Client: What is the target?

Consultant: It is the damage-inducible protein DinB from Echinicola, or possibly one domain of it. The site combines hydrophobic side chains with an acidic helical face and neighboring loops.

Client: Here is the target: MEMIVFFKELFDYVFTQNQRIIQQLRDQPDKASERSQLLLSHIVNAHHIWNAKIIQSTPLMKPWDLHSLEKVDSMDRENLENTRAILSEMELDQEVPYRLRGRKTFHHPVGDLLFQVVNHTAYHRGQIATEFRKCGMEPIMSEYIVHKMTGNKKK

And the starting minibinder, 76 residues long: RRLTRRERRRRRRARRRLRLFFRFFRNFMARMAAAKNGKGGGGNPDNPSFLSPDERKKIVKAYMKMAKQFMEMMRQ

Computed backbone of the complex, before any changes:
Amino acid sequence: MEMIVFFKELFDYVFTQNQRIIQQLRDQPDKASERSQLLLSHIVNAHHIWNAKIIQSTPLMKPWDLHSLEKVDSMDRENLENTRAILSEMELDQEVPYRLRGRKTFHHPVGDLLFQVVNHTAYHRGQIATEFRKCGMEPIMSEYIVHKMTGNKKK
Amino acid sequence: RRLTRRERRRRRRARRRLRLFFRFFRNFMARMAAAKNGKGGGGNPDNPSFLSPDERKKIVKAYMKMAKQFMEMMRQ
């Protein structure tokens, strides 16, 4: 499998799991905690921020901005479209300059920054699953290999 | 003057980055248009656009400022 194709599959996986969380929060608004919404907002904020940094533009969201569920849904879809645009135009081994909060400039390949999104999202999905359990919502089992098992049915 | 291989690669990557910048902007504007028409991921007709006119104006301004800065960088 070529690495570009693998990254496209990774971001389809990320998007699918985000959409599952969005739908469950949409279905059970009386049980959903503010912390779950904040963590989900953070996932889409960070994805937006890394997309912007990869093309060396200015992010439009702060890491911990809280969003309505409909804005999260819109951002999740926009983030995927923008990541797919990156994958079509940039090389995964292309180094990009970026800064976080300091003056220090880092240089890392596009593939590393994209994988940071995948890894960061998985981390916070674990926290969201814990929040769901605490508030009586069913935790989402969002492991990558389970996604692959079910994804073949939709061809 | 003839460009070196490194100068040609740098210019090609700059053009691709500019295309990405405008694709990001287009993707953003498409989402704004969909929300205005009630066609969003949400599908709730009682929930209008998630961006206020002021928020929309600020974001468009930010994109236009970045586009101007990007074009200046391309001329160098």

How do they meet?

Consultant: Every structure and binding effect here is computed, not measured. The binder's first helix lies across target I55, N82 and E89, its second reaches target S57 to L60, and its loop touches target K71 and S74.

Client: Taking that design as the baseline, what does R13A+F24Y do?

Consultant: It is expected to reduce affinity sharply, and no reliable binding mode emerges. Binder R13 loses the charge that pairs with target E91. Binder F24, nestled against target N51, I55, N82 and I86, gains a hydroxyl that may be hard to accommodate.

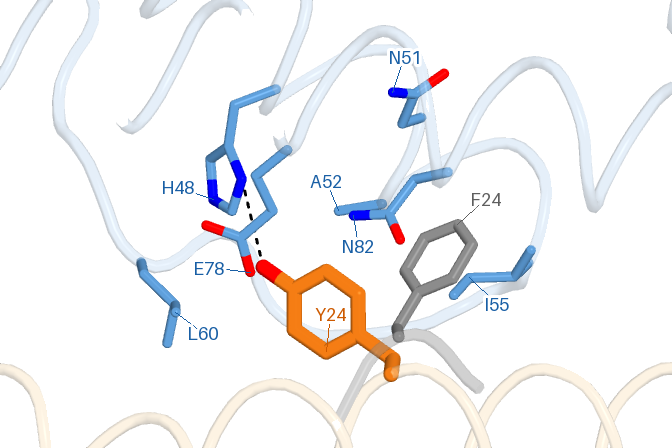
F24Y near target N51, I55 and N82, with the old side chain gray, the new one orange and target residues blue. Dashes in these pictures mark polar contacts in a single prediction; the text counts only contacts that most of the models share.

Client: And R13Q+N27R+Y63F?

Consultant: Predicted binding is much weaker, with the binder's placement uncertain. Binder N27 hydrogen-bonds to target N82 in the baseline, and arginine may be too long for that, despite the acidic surroundings. The other changes could also contribute.

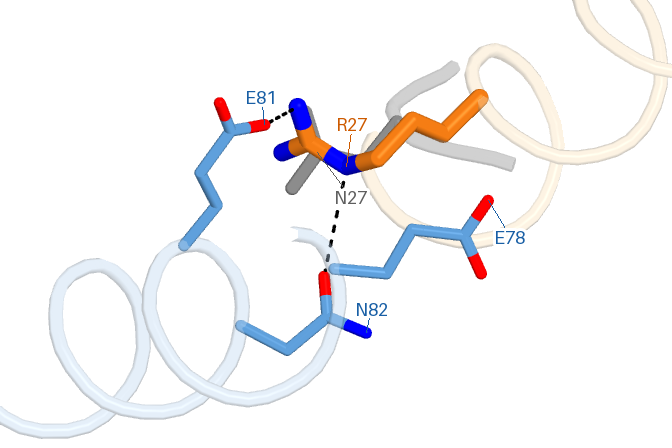
N27R beside target E78, E81 and N82.

Client: What about L20Q+I59V?

Consultant: The calculation strongly disfavors it and finds no convincing complex. Binder L20 sits among target I55, A85, I86, E89 and M90, a largely greasy patch that probably suits a polar amide poorly. Valine also shortens binder I59, which rests on target L60.

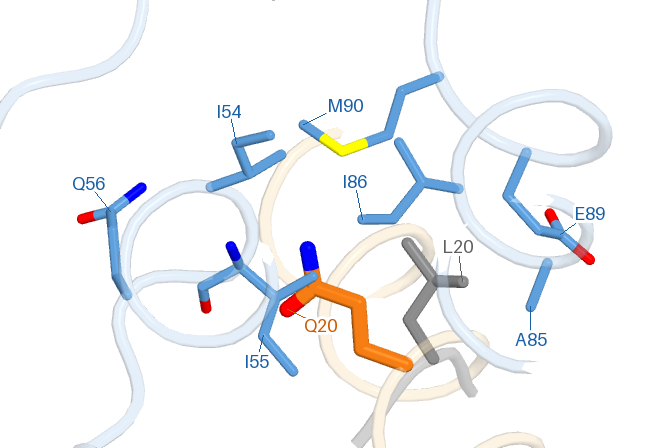
L20Q overlaid on the baseline pose, near target I55, I86 and M90.

Client: How does R9K+R13K+F21T fare?

Consultant: It is computed to be very unfavorable, with no dependable docking. Both lysines preserve charge, so I suspect F21T, which removes a ring lying against target I55 and S57, though this mutant cannot isolate it.

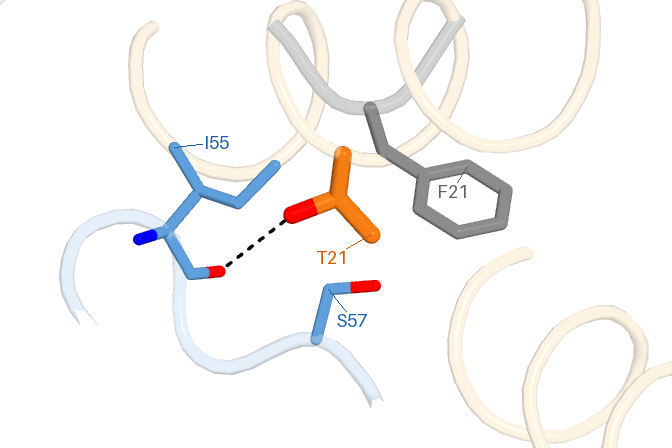
F21T beside target I55 and S57.

Client: And R13F+R23I+F24L?

Consultant: That is predicted to be very harmful, leaving the arrangement unresolved. Binder R23 hydrogen-bonds to target S88 and forms a salt bridge with target E89, and isoleucine can do neither. Binder position 13 loses its charge too, and position 24 its ring.

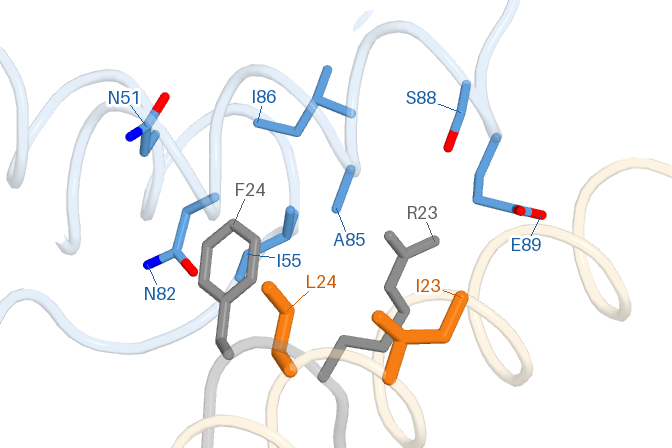
F24L and R23I near target I55, N82, S88 and E89.

Client: What happens with R13H+R17N+N27H?

Consultant: Affinity is expected to drop steeply, and the model settles on no trustworthy pose. The original side chains make polar links to target E91, Q56 and N82, respectively. All change shape at once, so the cause stays open.

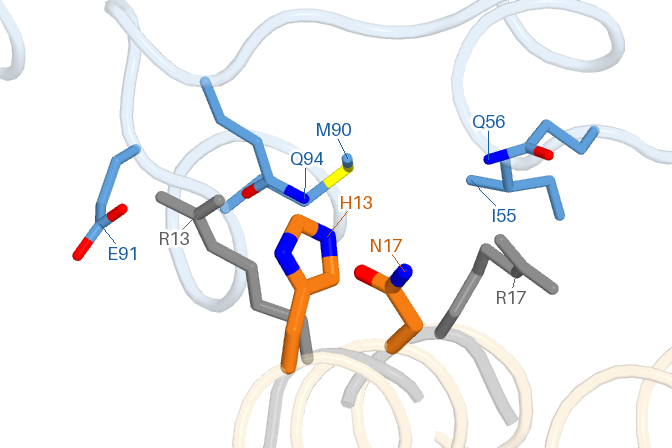
R17N and R13H overlaid on the baseline pose, near target Q56, E91 and Q94.

Client: And R15E+M66R?

Consultant: Predicted binding is far weaker, again without a credible complex. Binder M66 lies against target S57 and T58, where a bulky charged group may fit badly. Binder R15 has no lasting contact, but reversing its charge could weaken attraction to this acidic site.

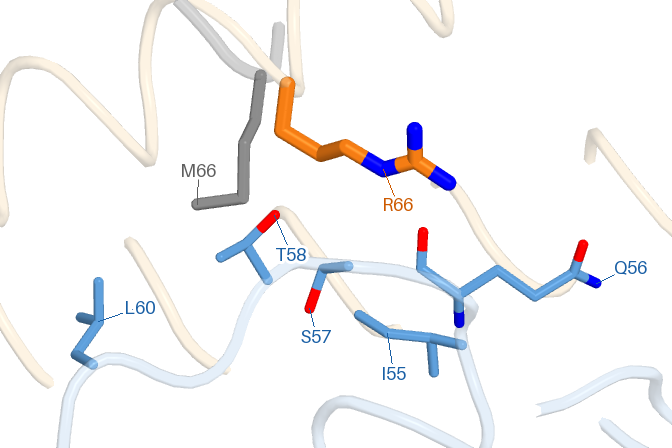
M66R overlaid on the baseline pose, beside target S57, T58 and L60.

Client: What about L20A+F24L+M66V?

Consultant: This mutant is heavily disfavored by the calculation and cannot be placed reliably. Each side chain stays nonpolar but shrinks, plausibly leaving gaps around target I55 and I86 and along the target's S57 loop.

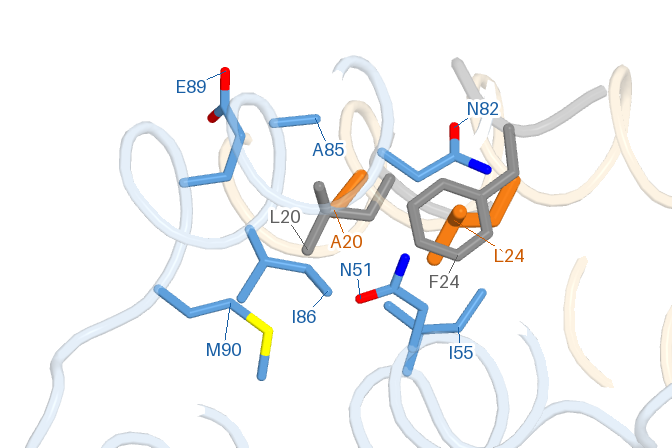
F24L and L20A near target I55, A85, I86 and M90.

Client: How about F50W+M66Y?

Consultant: It is computed to be unfavorable. Binder W50 keeps target K71 and adds a hydrogen bond involving the backbone, but loses target S74, while binder Y66 keeps target S57 and loses T58. The binder shifts, and its Y63 leaves target L60, perhaps to make room for the bigger rings.

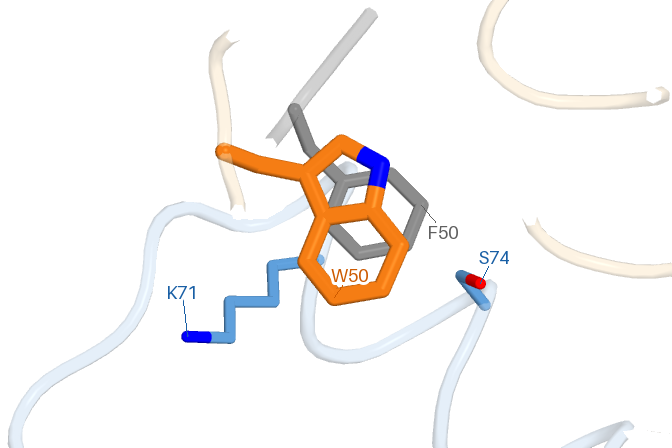
F50W beside target K71 and S74.

Client: And R17N+P45V+M66Q?

Consultant: This is expected to enhance affinity, and it becomes the baseline. Binder N17 retains the contact with target I55 and hydrogen bond to target Q56 using a shorter side chain. Binder Q66 adds a hydrogen bond to the backbone of target T58, which methionine's side chain cannot donate. Binder V45 makes no persistent contact.

Elsewhere, binder R16, L51 and F70 pick up target M90, K71 and S57, respectively, while binder R13 releases target E91. The new hydrogen bond is a plausible reason, but no change is tested alone.

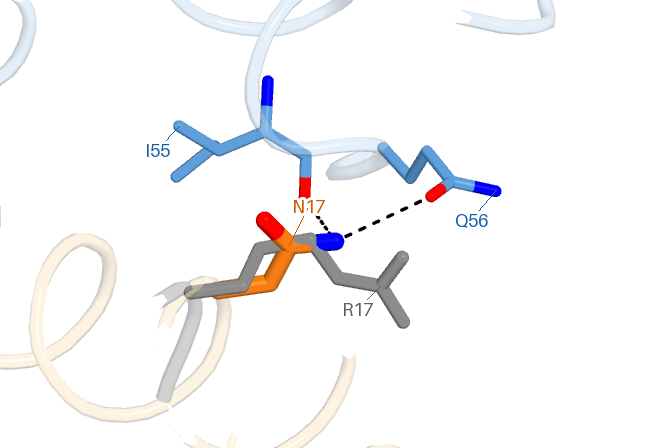
R17N beside target I55 and Q56.

Client: From there, what does N17Q+G40S+Q66R do?

Consultant: It is predicted to be very harmful. Binder Q17 leaves target I55 and Q56 for M90 and Q94, and binder R66 trades target T58 for Q56. The pose moves, and although binder R13 gains salt bridges, binder R23 loses its links to target S88 and E89. The longer side chains may pull the helices out of register. Binder S40 stays clear of the target.

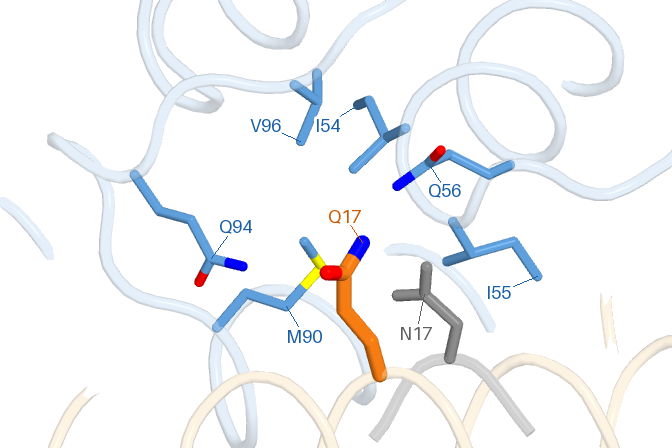
N17Q near target I55, Q56, M90 and Q94.

Client: And R13Q+A62Q+Y63F?

Consultant: It is predicted to be harmless, with no clear gain, so the baseline stands. Binder positions 13 and 62 only graze the target before and after. Binder F63 lets go of target L60, but binder F28 takes it up and binder R31 pairs with target E81, possibly compensating.

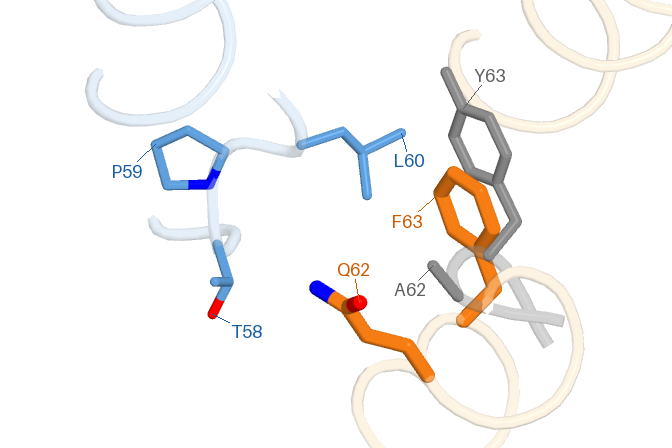
A62Q and Y63F beside target T58, P59 and L60.

Client: What about N47L+Y63F?

Consultant: Predicted binding is weaker. Binder L47 gains a contact with target S74, but binder F63 loses target L60 and binder L51 loses target K71. Those losses also occur in the previous, neutral mutant, so they do not fully explain this.

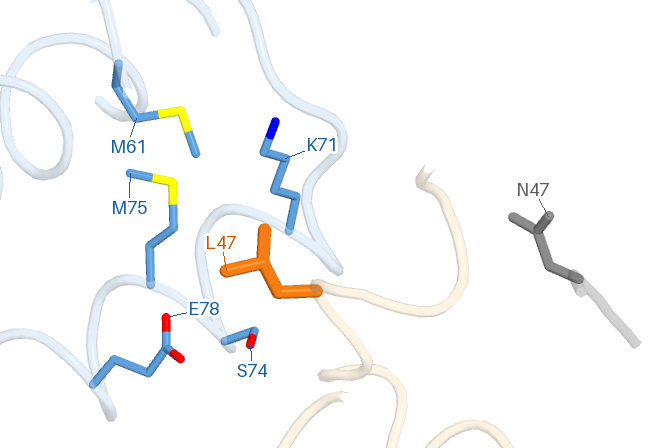
N47L near target K71, S74 and M75, with the old binder overlaid on the new pose.

Client: And N44K+F70M?

Consultant: The calculation favors it, making this the baseline, with R17N+P45V+M66Q retained. Binder N44 only brushes target E70, and lysine makes no stable contact. Binder M70 touches target S57 more lightly than the phenylalanine does. These contacts do not explain the gain, though extra positive charge may suit the acidic surface.

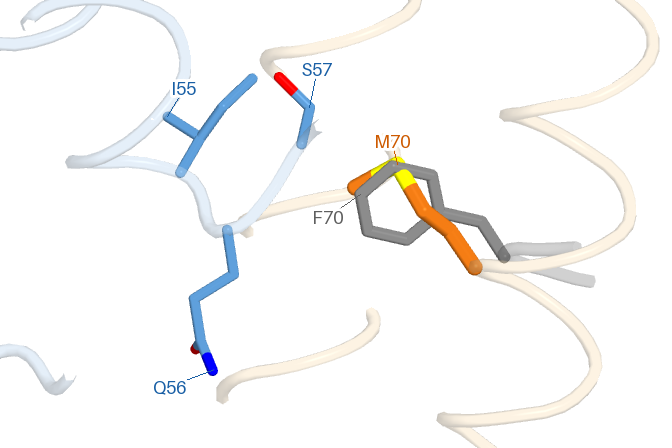
F70M beside target I55, Q56 and S57.

Client: What does R13Y+F24V do?

Consultant: It is expected to reduce affinity greatly, and no believable pose remains. Binder R13 hardly touches the target by now, which points toward F24V. A small branched side chain probably cannot span target N51, I55, N82 and I86 as the ring does.

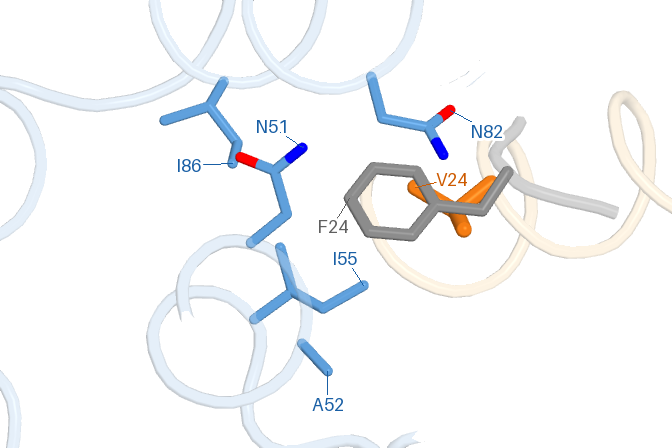
F24V near target N51, I55, N82 and I86.

Client: And R13Q+F50D+Y63F?

Consultant: That is computed to be unfavorable. Binder F50 rests on target E70, K71 and S74, whereas aspartate holds none of them, and binder L51 also slips off target K71. Binder Q13 stays peripheral and F63 keeps target L60 here, so losing the ring is the likeliest cause.

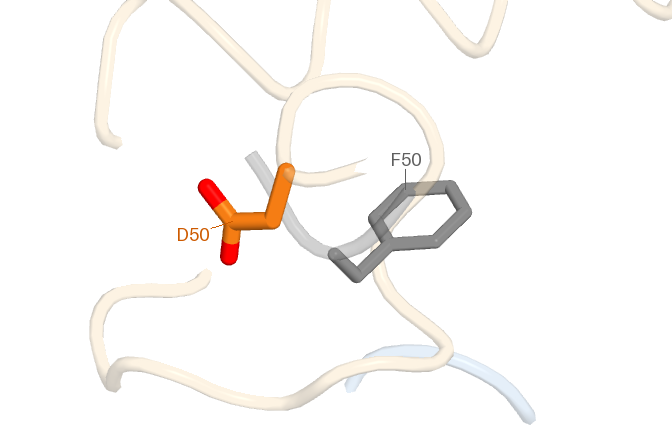
F50D with the old binder overlaid on the new pose, and no target residue near enough to draw.

Client: How does R13Q+N17L+P48L come out?

Consultant: Predicted binding is much weaker. Binder L17 touches target I55 and M90 but cannot hydrogen-bond to target Q56, and binder R16 loses target M90 and Q94. The missing amide may matter, though replacing proline 48 could also reshape the binder's loop without contacting the target.

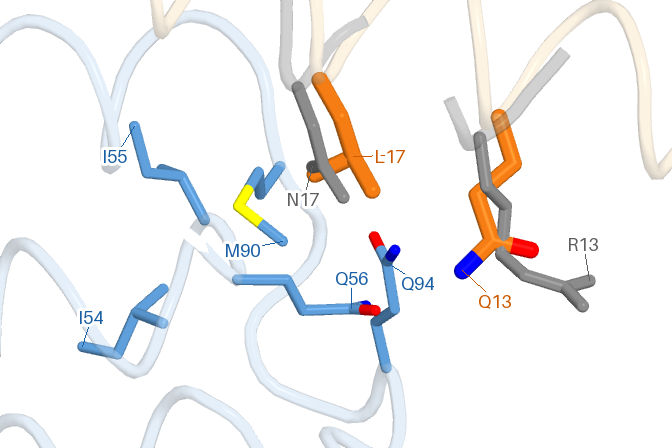
N17L and R13Q near target I55, Q56, M90 and Q94.

Client: What about A62Q+Y63F on this baseline?

Consultant: The calculation finds it essentially neutral, and it is not kept. Binder Q62 skims target T58 to L60, and binder F28 again replaces position 63 against target L60. Binder R31 gains target E81 while binder L51 loses target K71, apparently an even trade.

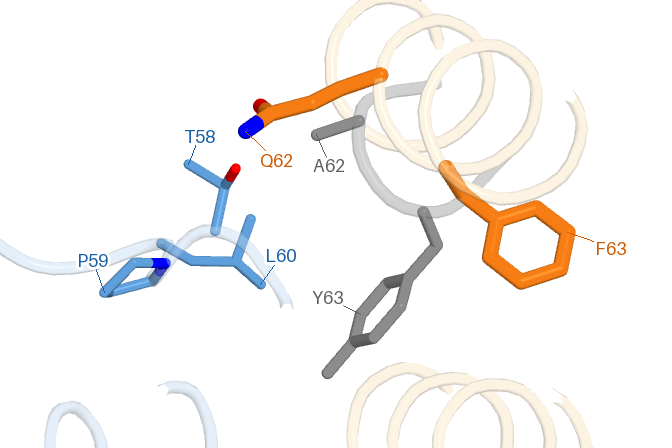
A62Q and Y63F near target T58, P59 and L60.

Client: And N17H+F50Y?

Consultant: It is expected to reduce affinity substantially. Binder H17 hydrogen-bonds to the backbone of target I55 instead of to Q56, and binder Y50 loses its hold on the target. The binder shifts, pulling its F21 off target I55 and its R16 off target M90 and Q94. Either added bulk could be responsible.

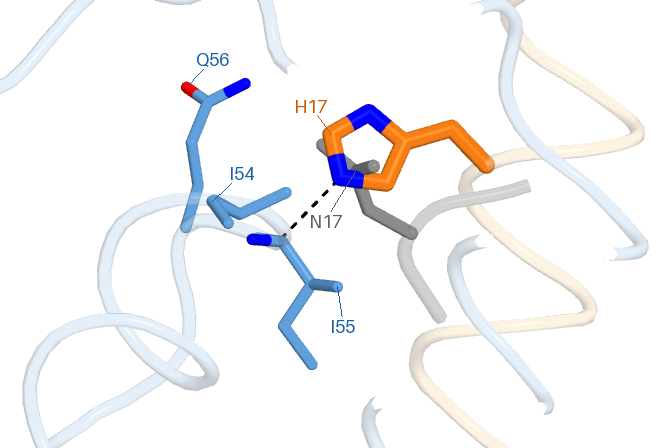
N17H beside target I54, I55 and Q56.

Client: Which design comes out best overall?

Consultant: The one carrying R17N+N44K+P45V+M66Q+F70M, with a confidently modelled interface and stronger predicted binding than the start.

Its sequence is: RRLTRRERRRRRRARRNLRLFFRFFRNFMARMAAAKNGKGGGGKVDNPSFLSPDERKKIVKAYMKQAKQMMEMMRQ

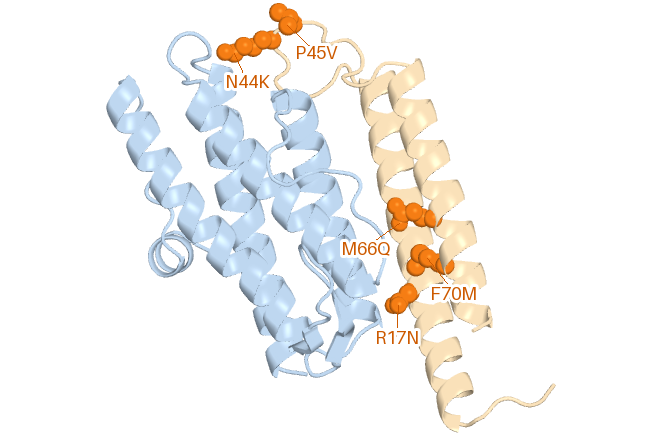
The whole final complex, with the target pale blue, the binder pale orange and side chains that differ from the start as orange spheres.

Client: So what does this target want from a binder?

Consultant: The predictions favor a hydrophobic core of binder L20, F21 and F24 around target I55, plus binder F50 against target E70, K71 and S74. They favor arginines at binder positions 19 and 23 for target E89, with binder R16 reaching target M90 and Q94. Amides suit the polar edges: binder N17 for target Q56, N27 for target N82, and Q66 for the backbone of target T58. Binder positions 13, 62 and 63 appear more forgiving, at least toward glutamine, glutamine and phenylalanine, respectively.

Since every mutant combines changes, these preferences are inferences. The calculations argue against shrinking the core or making it polar, replacing F50, swapping N17 for glutamine, leucine or histidine, and putting arginine at binder position 66.